# Side-chain swaps in a minibinder against a rubrerythrin domain

The target is a rubrerythrin diiron-binding domain-containing protein from a Desulfobacteraceae bacterium.

Target sequence: MFEIKEILDVAIRLERNGEETYRKAMASFADEEMNALLSWMADEEAAHRAWFAALQTRLDTGAQNPFIEEMSREVFNDLVGGQSFSLKEVDFSQIESLEELVSVFAEFEKDTVLFYELIEPFIEDPDTRAHLRQIIAEENRHIAQLSAFRPAAMAKS

Starting binder: MTYRRFALLSLIKILEAEPEDLVDTYIDVLEDLEEFAIKTGDYELAESAHKYSTAFYEYKANQ

The two are predicted to dock like this:
Amino acid sequence: MFEIKEILDVAIRLERNGEETYRKAMASFADEEMNALLSWMADEEAAHRAWFAALQTRLDTGAQNPFIEEMSREVFNDLVGGQSFSLKEVDFSQIESLEELVSVFAEFEKDTVLFYELIEPFIEDPDTRAHLRQIIAEENRHIAQLSAFRPAAMAKS
Amino acid sequence: MTYRRFALLSLIKILEAEPEDLVDTYIDVLEDLEEFAIKTGDYELAESAHKYSTAFYEYKANQ
């Protein structure tokens, strides 16, 4: 199924961008507790990316229309997947508080959950679908931890 | 992320398309994306979307 391969390309890109952004943010802010959270989230994103990459290498592509395959790949990677770059475009110089940083990352995690929830029904293999559900749960845990991190900052504002 | 949500919804349209409708669905999605990109001032994205929709149109015309 050619759409699954392109979907996995987007997923791999989302996870890589998340990992890189979280690690970059650690260099921009000096808060040990936040950096521990970011490091843990980045490690989980790296593990997710590895799983999607391994899944992609196991897929049977089957014979497909060469034009459709090439154009689908370009459209998905350039236009659909390109939104993953919006986290890389975060201007850390404009973020003045850990509360703002947490909010940006929580929205990224929510959009990632939405993406995986939208593609889950198209995965036929039960073991693969179950692992994706585990990844979704892990992303939701990231959202919960990000939300819990800033209760004191919200009270001050 | 308004563009991200637009792109994700476009992906669903493609995933739901019957094989005989796939080329037309790509064209529709790419035209909608081009319009969105123009409205938001992302003219480089609009040009890319137009390039791809044109390629699908030419492919369809040659079938």

Nothing here was measured: every structure and outcome comes from a computer prediction.

## 1. L15F

Leu15, in the binder's first helix, rests against the target's Glu3, Ile7 and Phe122. Tell me, does L15F compromise binding?

It doesn't; predicted binding strengthens, and this becomes the best design so far. Phe15 keeps the target's Ile7 and Phe122 and reaches Phe2, Glu6, Phe76 and Phe115. The larger ring probably fills this aromatic patch more fully than leucine does.

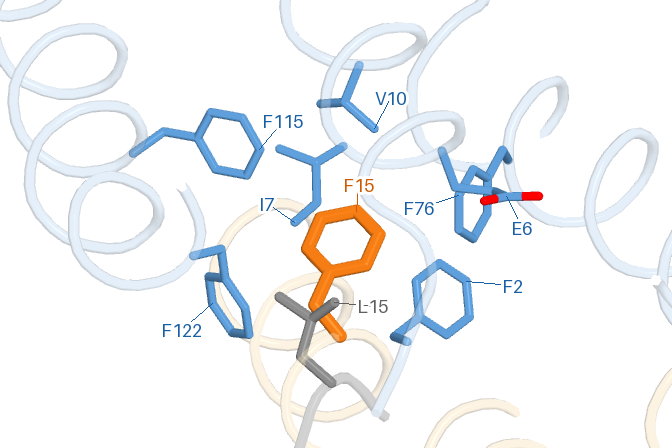
L15F, with the old side chain in gray, the new one in orange and target residues, including Phe2, Ile7, Phe76, Phe115 and Phe122, in blue. These views use one predicted model apiece and draw its polar contacts as dashes; the discussion ignores those that don't recur across predictions.

## 2. S48Y

Ser48, in the binder's third helix, only grazes the target's Asp78. May I ask whether S48Y is bad news for binding?

Yes, the prediction is bad news, and serine stays. Tyr48 also just grazes Asp78, so the added bulk buys no new contact of its own. Why it does harm is unclear from the contacts.

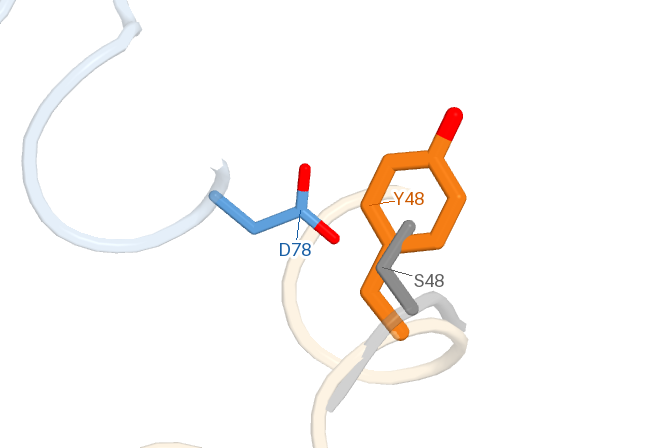
S48Y beside the target's Asp78.

## 3. A17D

Ala17 lies in a binder loop and brushes the target's Met1. Does A17D make the binder stickier?

No, it is predicted to be far less sticky, and the swap is dropped. The variant finds no reliable placement on the target. A negative charge may be unwelcome near the target's acidic Glu3 and Glu6, or may disturb the binder's loop, but both ideas are guesses.

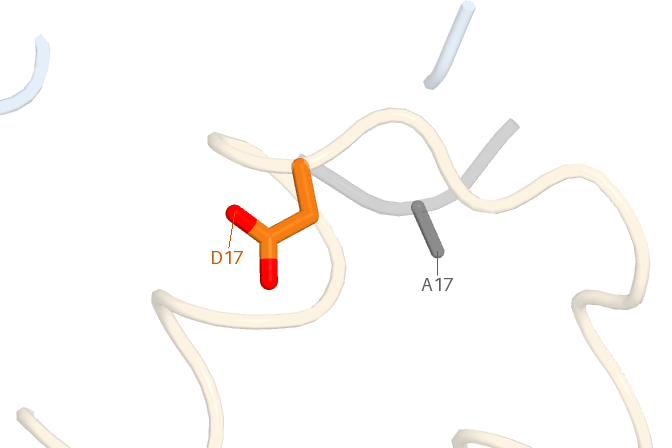
A17D, with the variant laid onto the earlier design's pose and no target residue near enough to draw.

## 4. L8N/F56L

The binder's Leu8, in the first helix, nestles among the target's Leu14, Phe85, Asp111 and Phe115. Its Phe56, in the third helix, lies against the target's Phe67 and Met71. Were the binder to carry L8N/F56L, how would it fare against the best design so far?

Far worse, by prediction, so neither swap is kept. Leu56 retains both partners, while Asn8 leaves its pocket and touches the target's Leu118 instead. The binder's Tyr3 also loses its hydrogen bond to the backbone of the target's Leu79. A polar amide in a greasy site is a plausible culprit, though the swaps cannot be separated here.

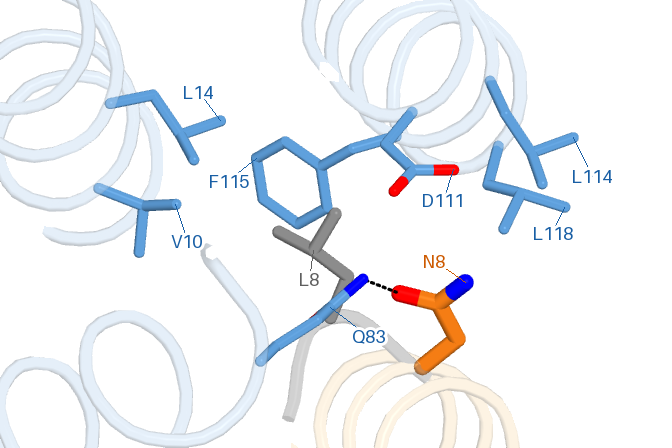
L8N, with target residues including Leu14, Asp111, Phe115 and Leu118.

## 5. L8F

Consider the binder's Leu8 again, among the target's Leu14, Phe85, Asp111 and Phe115. Tell me if L8F compromises binding.

Yes, computed binding suffers, and leucine remains. Phe8 meets the same partners, but the binder's Tyr3, Leu11 and Ile12 lose touch with the target's Phe85, Leu79 and Phe115, respectively. The ring may be too bulky, nudging the helix out of its seat.

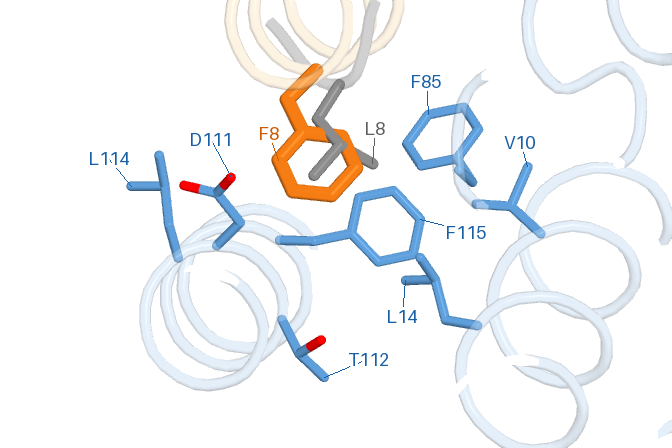
L8F, with target residues including Leu14, Phe85, Asp111 and Phe115.

## 6. R4Y

Arg4, in the binder's first helix, forms a salt bridge with the target's Asp111, hydrogen-bonds to the backbone of Phe85, and leans on Phe85 and Phe108. Would R4Y be bad news?

It would, according to the prediction, and it is discarded. Tyr4 touches the target's Ser84 and Asp111 and hydrogen-bonds to the Asp111 backbone, but it cannot form a salt bridge. The binder's Arg5 loses its own bridge to Asp111 too. Losing this charge pairing likely outweighs the new contacts.

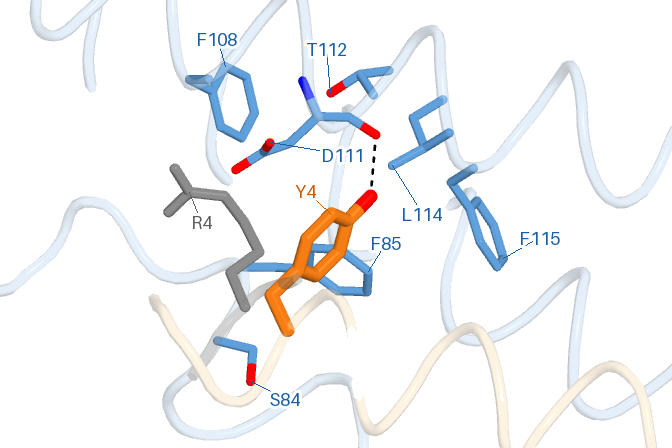
R4Y, with target residues including Ser84, Phe85, Phe108 and Asp111.

## 7. R4L/Y59R

The binder's Arg4 pairs with the target's Asp111. Its Tyr59, in the third helix, hydrogen-bonds to the target's Asn65 and rests on Phe67. Does R4L/Y59R make the binder stickier?

No, it is expected to be much less sticky, and both swaps are dropped. No trustworthy bound arrangement emerges. Leucine cannot supply arginine's charge, and arginine may sit poorly against Phe67; either or both could be responsible.

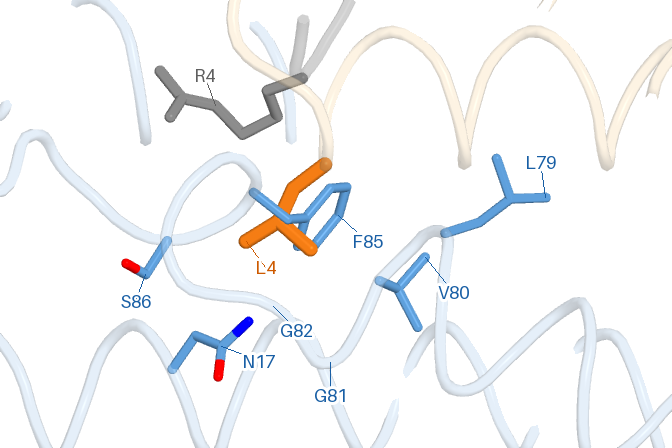
R4L, with the variant laid onto the earlier design's pose near target residues including Leu79, Val80, Phe85 and Ser86.

## 8. L8Q

The binder's Leu8 still occupies the pocket lined by the target's Leu14, Phe85, Asp111 and Phe115. If the binder carried L8Q, how would it compare?

Likely worse than the best design so far, which stands. Like asparagine, Gln8 gives up the pocket and touches only the target's Leu118. With two amides displaced and a ring apparently crowding its neighbors, this site seems to want a medium-sized hydrophobic side chain.

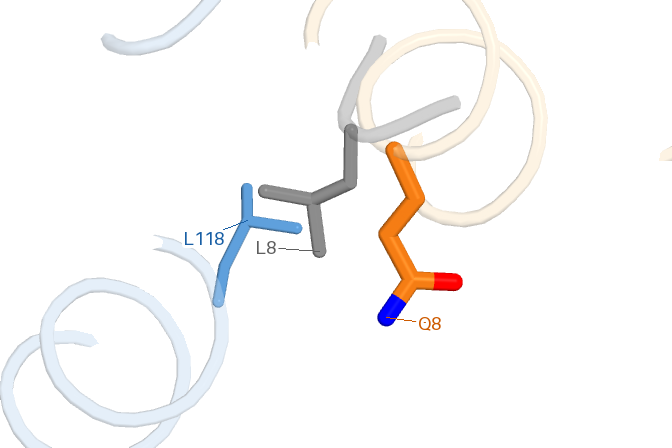
L8Q and the target's Leu118, with the old binder laid onto the new pose.

## 9. R5Q/A17M

Arg5, in the binder's first helix, forms a salt bridge with the target's Asp111 and lies along Leu114. The binder's Ala17 skims the target's Met1. Tell me whether R5Q/A17M compromises binding.

It does in the prediction, and the pair is set aside. Gln5 keeps Leu114 but loses the salt bridge, while Met17 gets no better hold on Met1. The missing charge is a reasonable suspect, although methionine may share the blame.

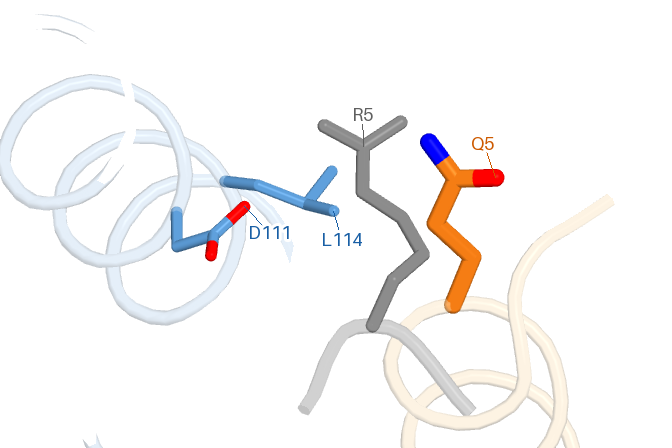
R5Q beside the target's Asp111 and Leu114.

## 10. R4K/E18L

The binder's Arg4 engages the target's Phe85, Phe108 and Asp111, while its Glu18, in a loop, has no lasting contact with the target. May I ask if R4K/E18L is bad news?

Neither good nor bad: predicted binding is about the same, and the best design so far is retained. Lys4 preserves the Asp111 salt bridge and the contact with Phe85, though not the backbone hydrogen bond or the Phe108 contact. Leu18 stays unengaged. This suggests that positive charge matters at position 4, with the caveat that two residues change together.

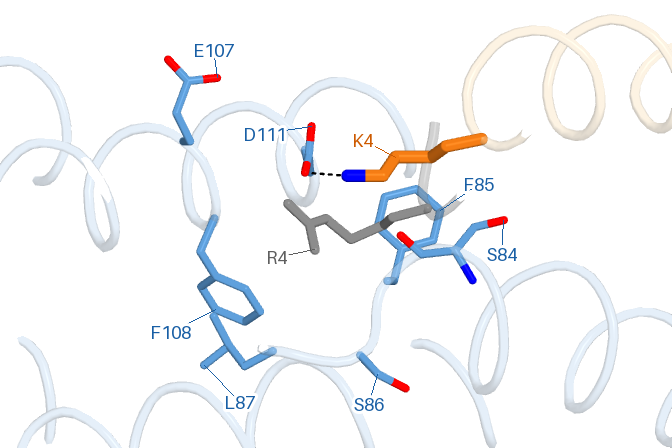
R4K, with target residues including Phe85, Phe108 and Asp111.

## 11. F15S

The binder's Phe15 sits among the target's Phe2, Glu6, Ile7, Phe76, Phe115 and Phe122. Does F15S make for a stickier binder?

No, it is modelled as less sticky, so phenylalanine stays. Ser15 makes only glancing contact with the target's Glu3, Ile7 and Phe122. A small polar side chain presumably leaves the patch unfilled, consistent with the gain on going from leucine to phenylalanine.

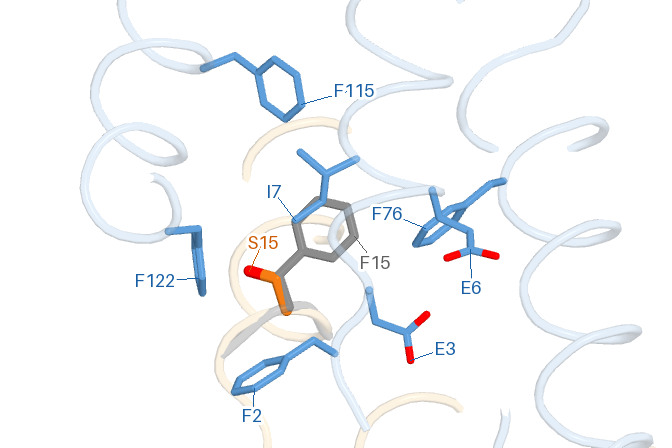
F15S, with target residues including Phe2, Ile7, Phe76, Phe115 and Phe122.

## 12. R4H

The binder's Arg4 reaches past the target's Phe85 and Phe108 to pair with Asp111. Were the binder to carry R4H, how would it fare?

Likely worse, and arginine is kept. His4 touches and hydrogen-bonds to the target's Ser84 but no longer meets Asp111. Histidine is shorter and mostly neutral, which may explain it: of the replacements tried here, only lysine keeps the salt bridge, and only its variant holds level.

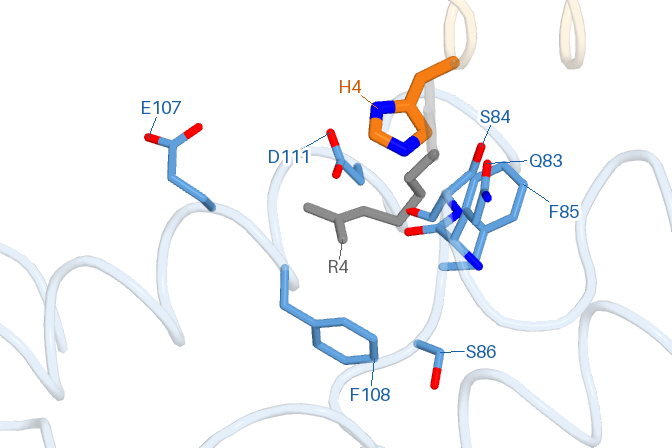
R4H, with target residues including Ser84, Phe85, Phe108 and Asp111.

## 13. R5K

The binder's Arg5 pairs with the target's Asp111 and rests on Leu114. Tell me, does R5K compromise binding?

Yes, predicted binding weakens, and the swap is not kept. Lys5 holds no persistent contact with the target. Charge alone seems insufficient here; arginine's longer reach and broad guanidinium group may be what secures the bridge, which glutamine also loses.

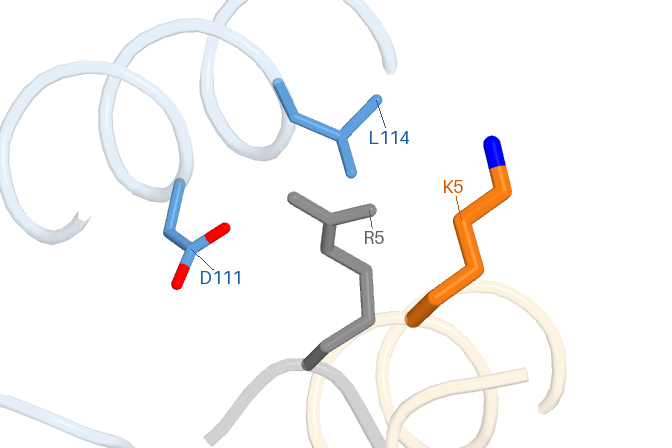
R5K beside the target's Asp111 and Leu114.

## 14. L22Y/L33V

In the binder's second helix, Leu22 grazes the target's Ile68, and Leu33 sits against its Leu79. Is L22Y/L33V bad news for binding?

No, the prediction is good news, and both swaps enter the best design so far. Tyr22 hydrogen-bonds to the backbone of the target's Phe2, while the shorter Val33 only brushes Leu79. The binder's Asp42 also gains a hydrogen bond to the target's Ser84. Tyrosine's reach and hydroxyl may help, as may a closer fit allowed by valine, but neither swap is tested alone.

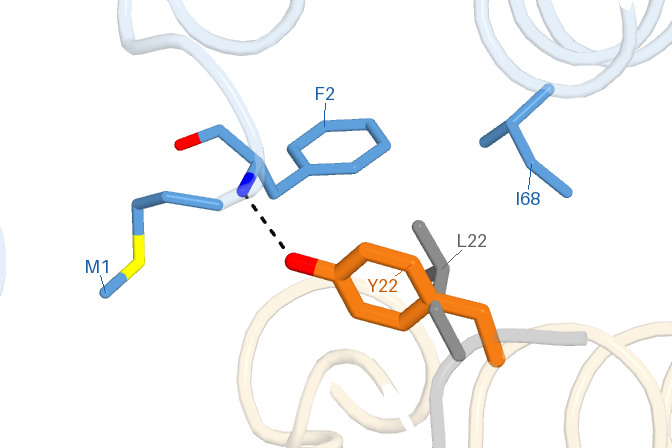
L22Y, with the target's Met1, Phe2 and Ile68.

## 15. F6L

Phe6, in the binder's first helix, has no regular contact with the target. Does F6L make the binder stickier?

No, it is predicted to be far less sticky, and phenylalanine remains. Leu6 does not engage the target either, so the contacts offer no explanation. Perhaps the ring supports the binder's own fold.

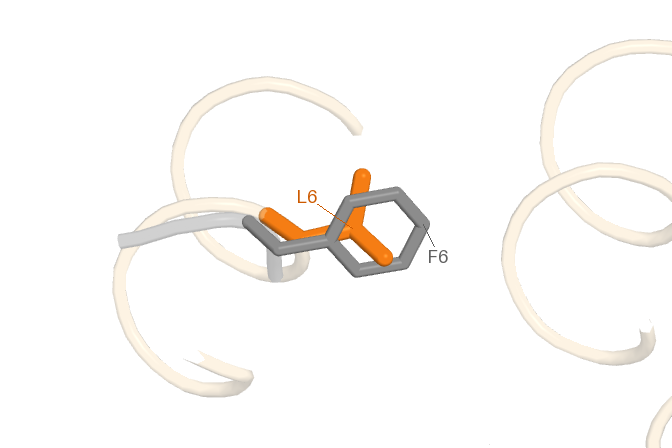
F6L, with no target residue close enough to draw.

## 16. Y52H

Tyr52, in the binder's third helix, lies against the target's Met71, Glu74, Val75 and Asp78, and hydrogen-bonds to Asp78. With Y52H, how would the binder fare against the best design so far?

Likely better, and the swap is kept. His52 retains the Asp78 hydrogen bond and the Glu74 contact. The binder's Ala7 and Ser10 now meet the target's Leu79, and its Tyr3 hydrogen-bonds to the Asp78 backbone, although its Tyr59 loses the bond to the target's Asn65. The smaller polar ring may suit this acidic spot and let the first helix settle closer.

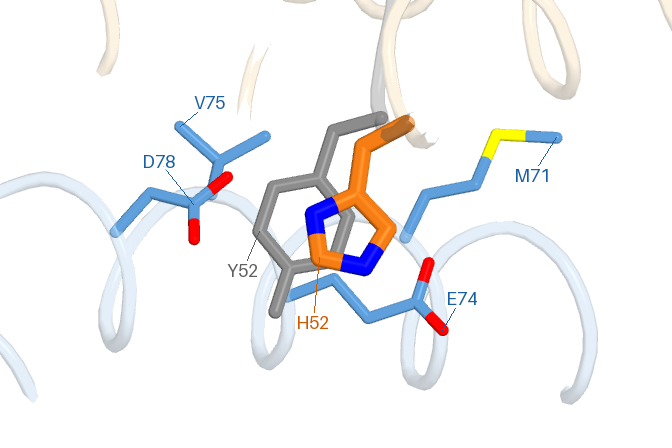
Y52H, with the target's Met71, Glu74, Val75 and Asp78.

## What this target wants from a binder

The best design overall carries L15F/L22Y/L33V/Y52H. It is predicted to bind far better than the starting design, with a confidently modelled interface.

Final binder: MTYRRFALLSLIKIFEAEPEDYVDTYIDVLEDVEEFAIKTGDYELAESAHKHSTAFYEYKANQ

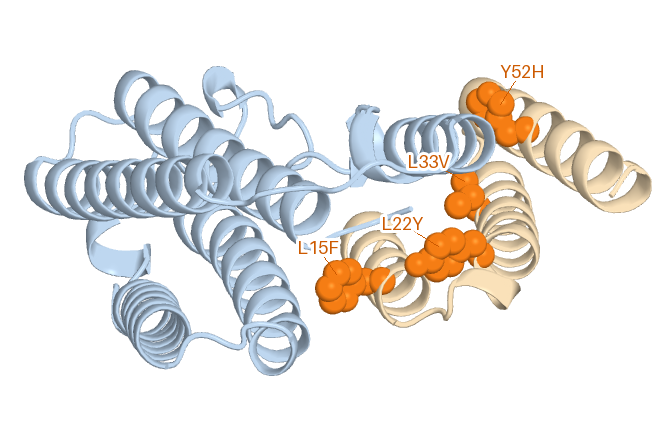
The whole final complex, with the target in pale blue, the binder in pale orange and the side chains that differ from the start as orange spheres.

The predictions favor a first helix that combines hydrophobic fit with positive charge. Binder position 15 does best with a large aromatic side chain, which ends up against the target's Ile4, Ile7 and Phe122. Position 8 prefers leucine, among the target's Leu14, Phe85 and Phe115. Positions 4 and 5 favor arginines paired with the target's Asp111, with lysine apparently tolerable only at 4.

The other helices cover the target from Phe67 to Leu79. There the predictions favor a compact hydrogen-bonding histidine at binder position 52, beside the target's Glu74 and Asp78, and Tyr22 together with Val33. The binder's Tyr3, Leu11, Ile12 and Tyr26 also contribute contacts, though none is varied.

The predictions argue against amides or extra bulk at binder position 8, a small polar residue at 15, neutral residues at 4, lysine at 5, aspartate at 17 and tyrosine at 48. They also favor leaving the binder's Phe6 in place, even though it makes no lasting contact with the target.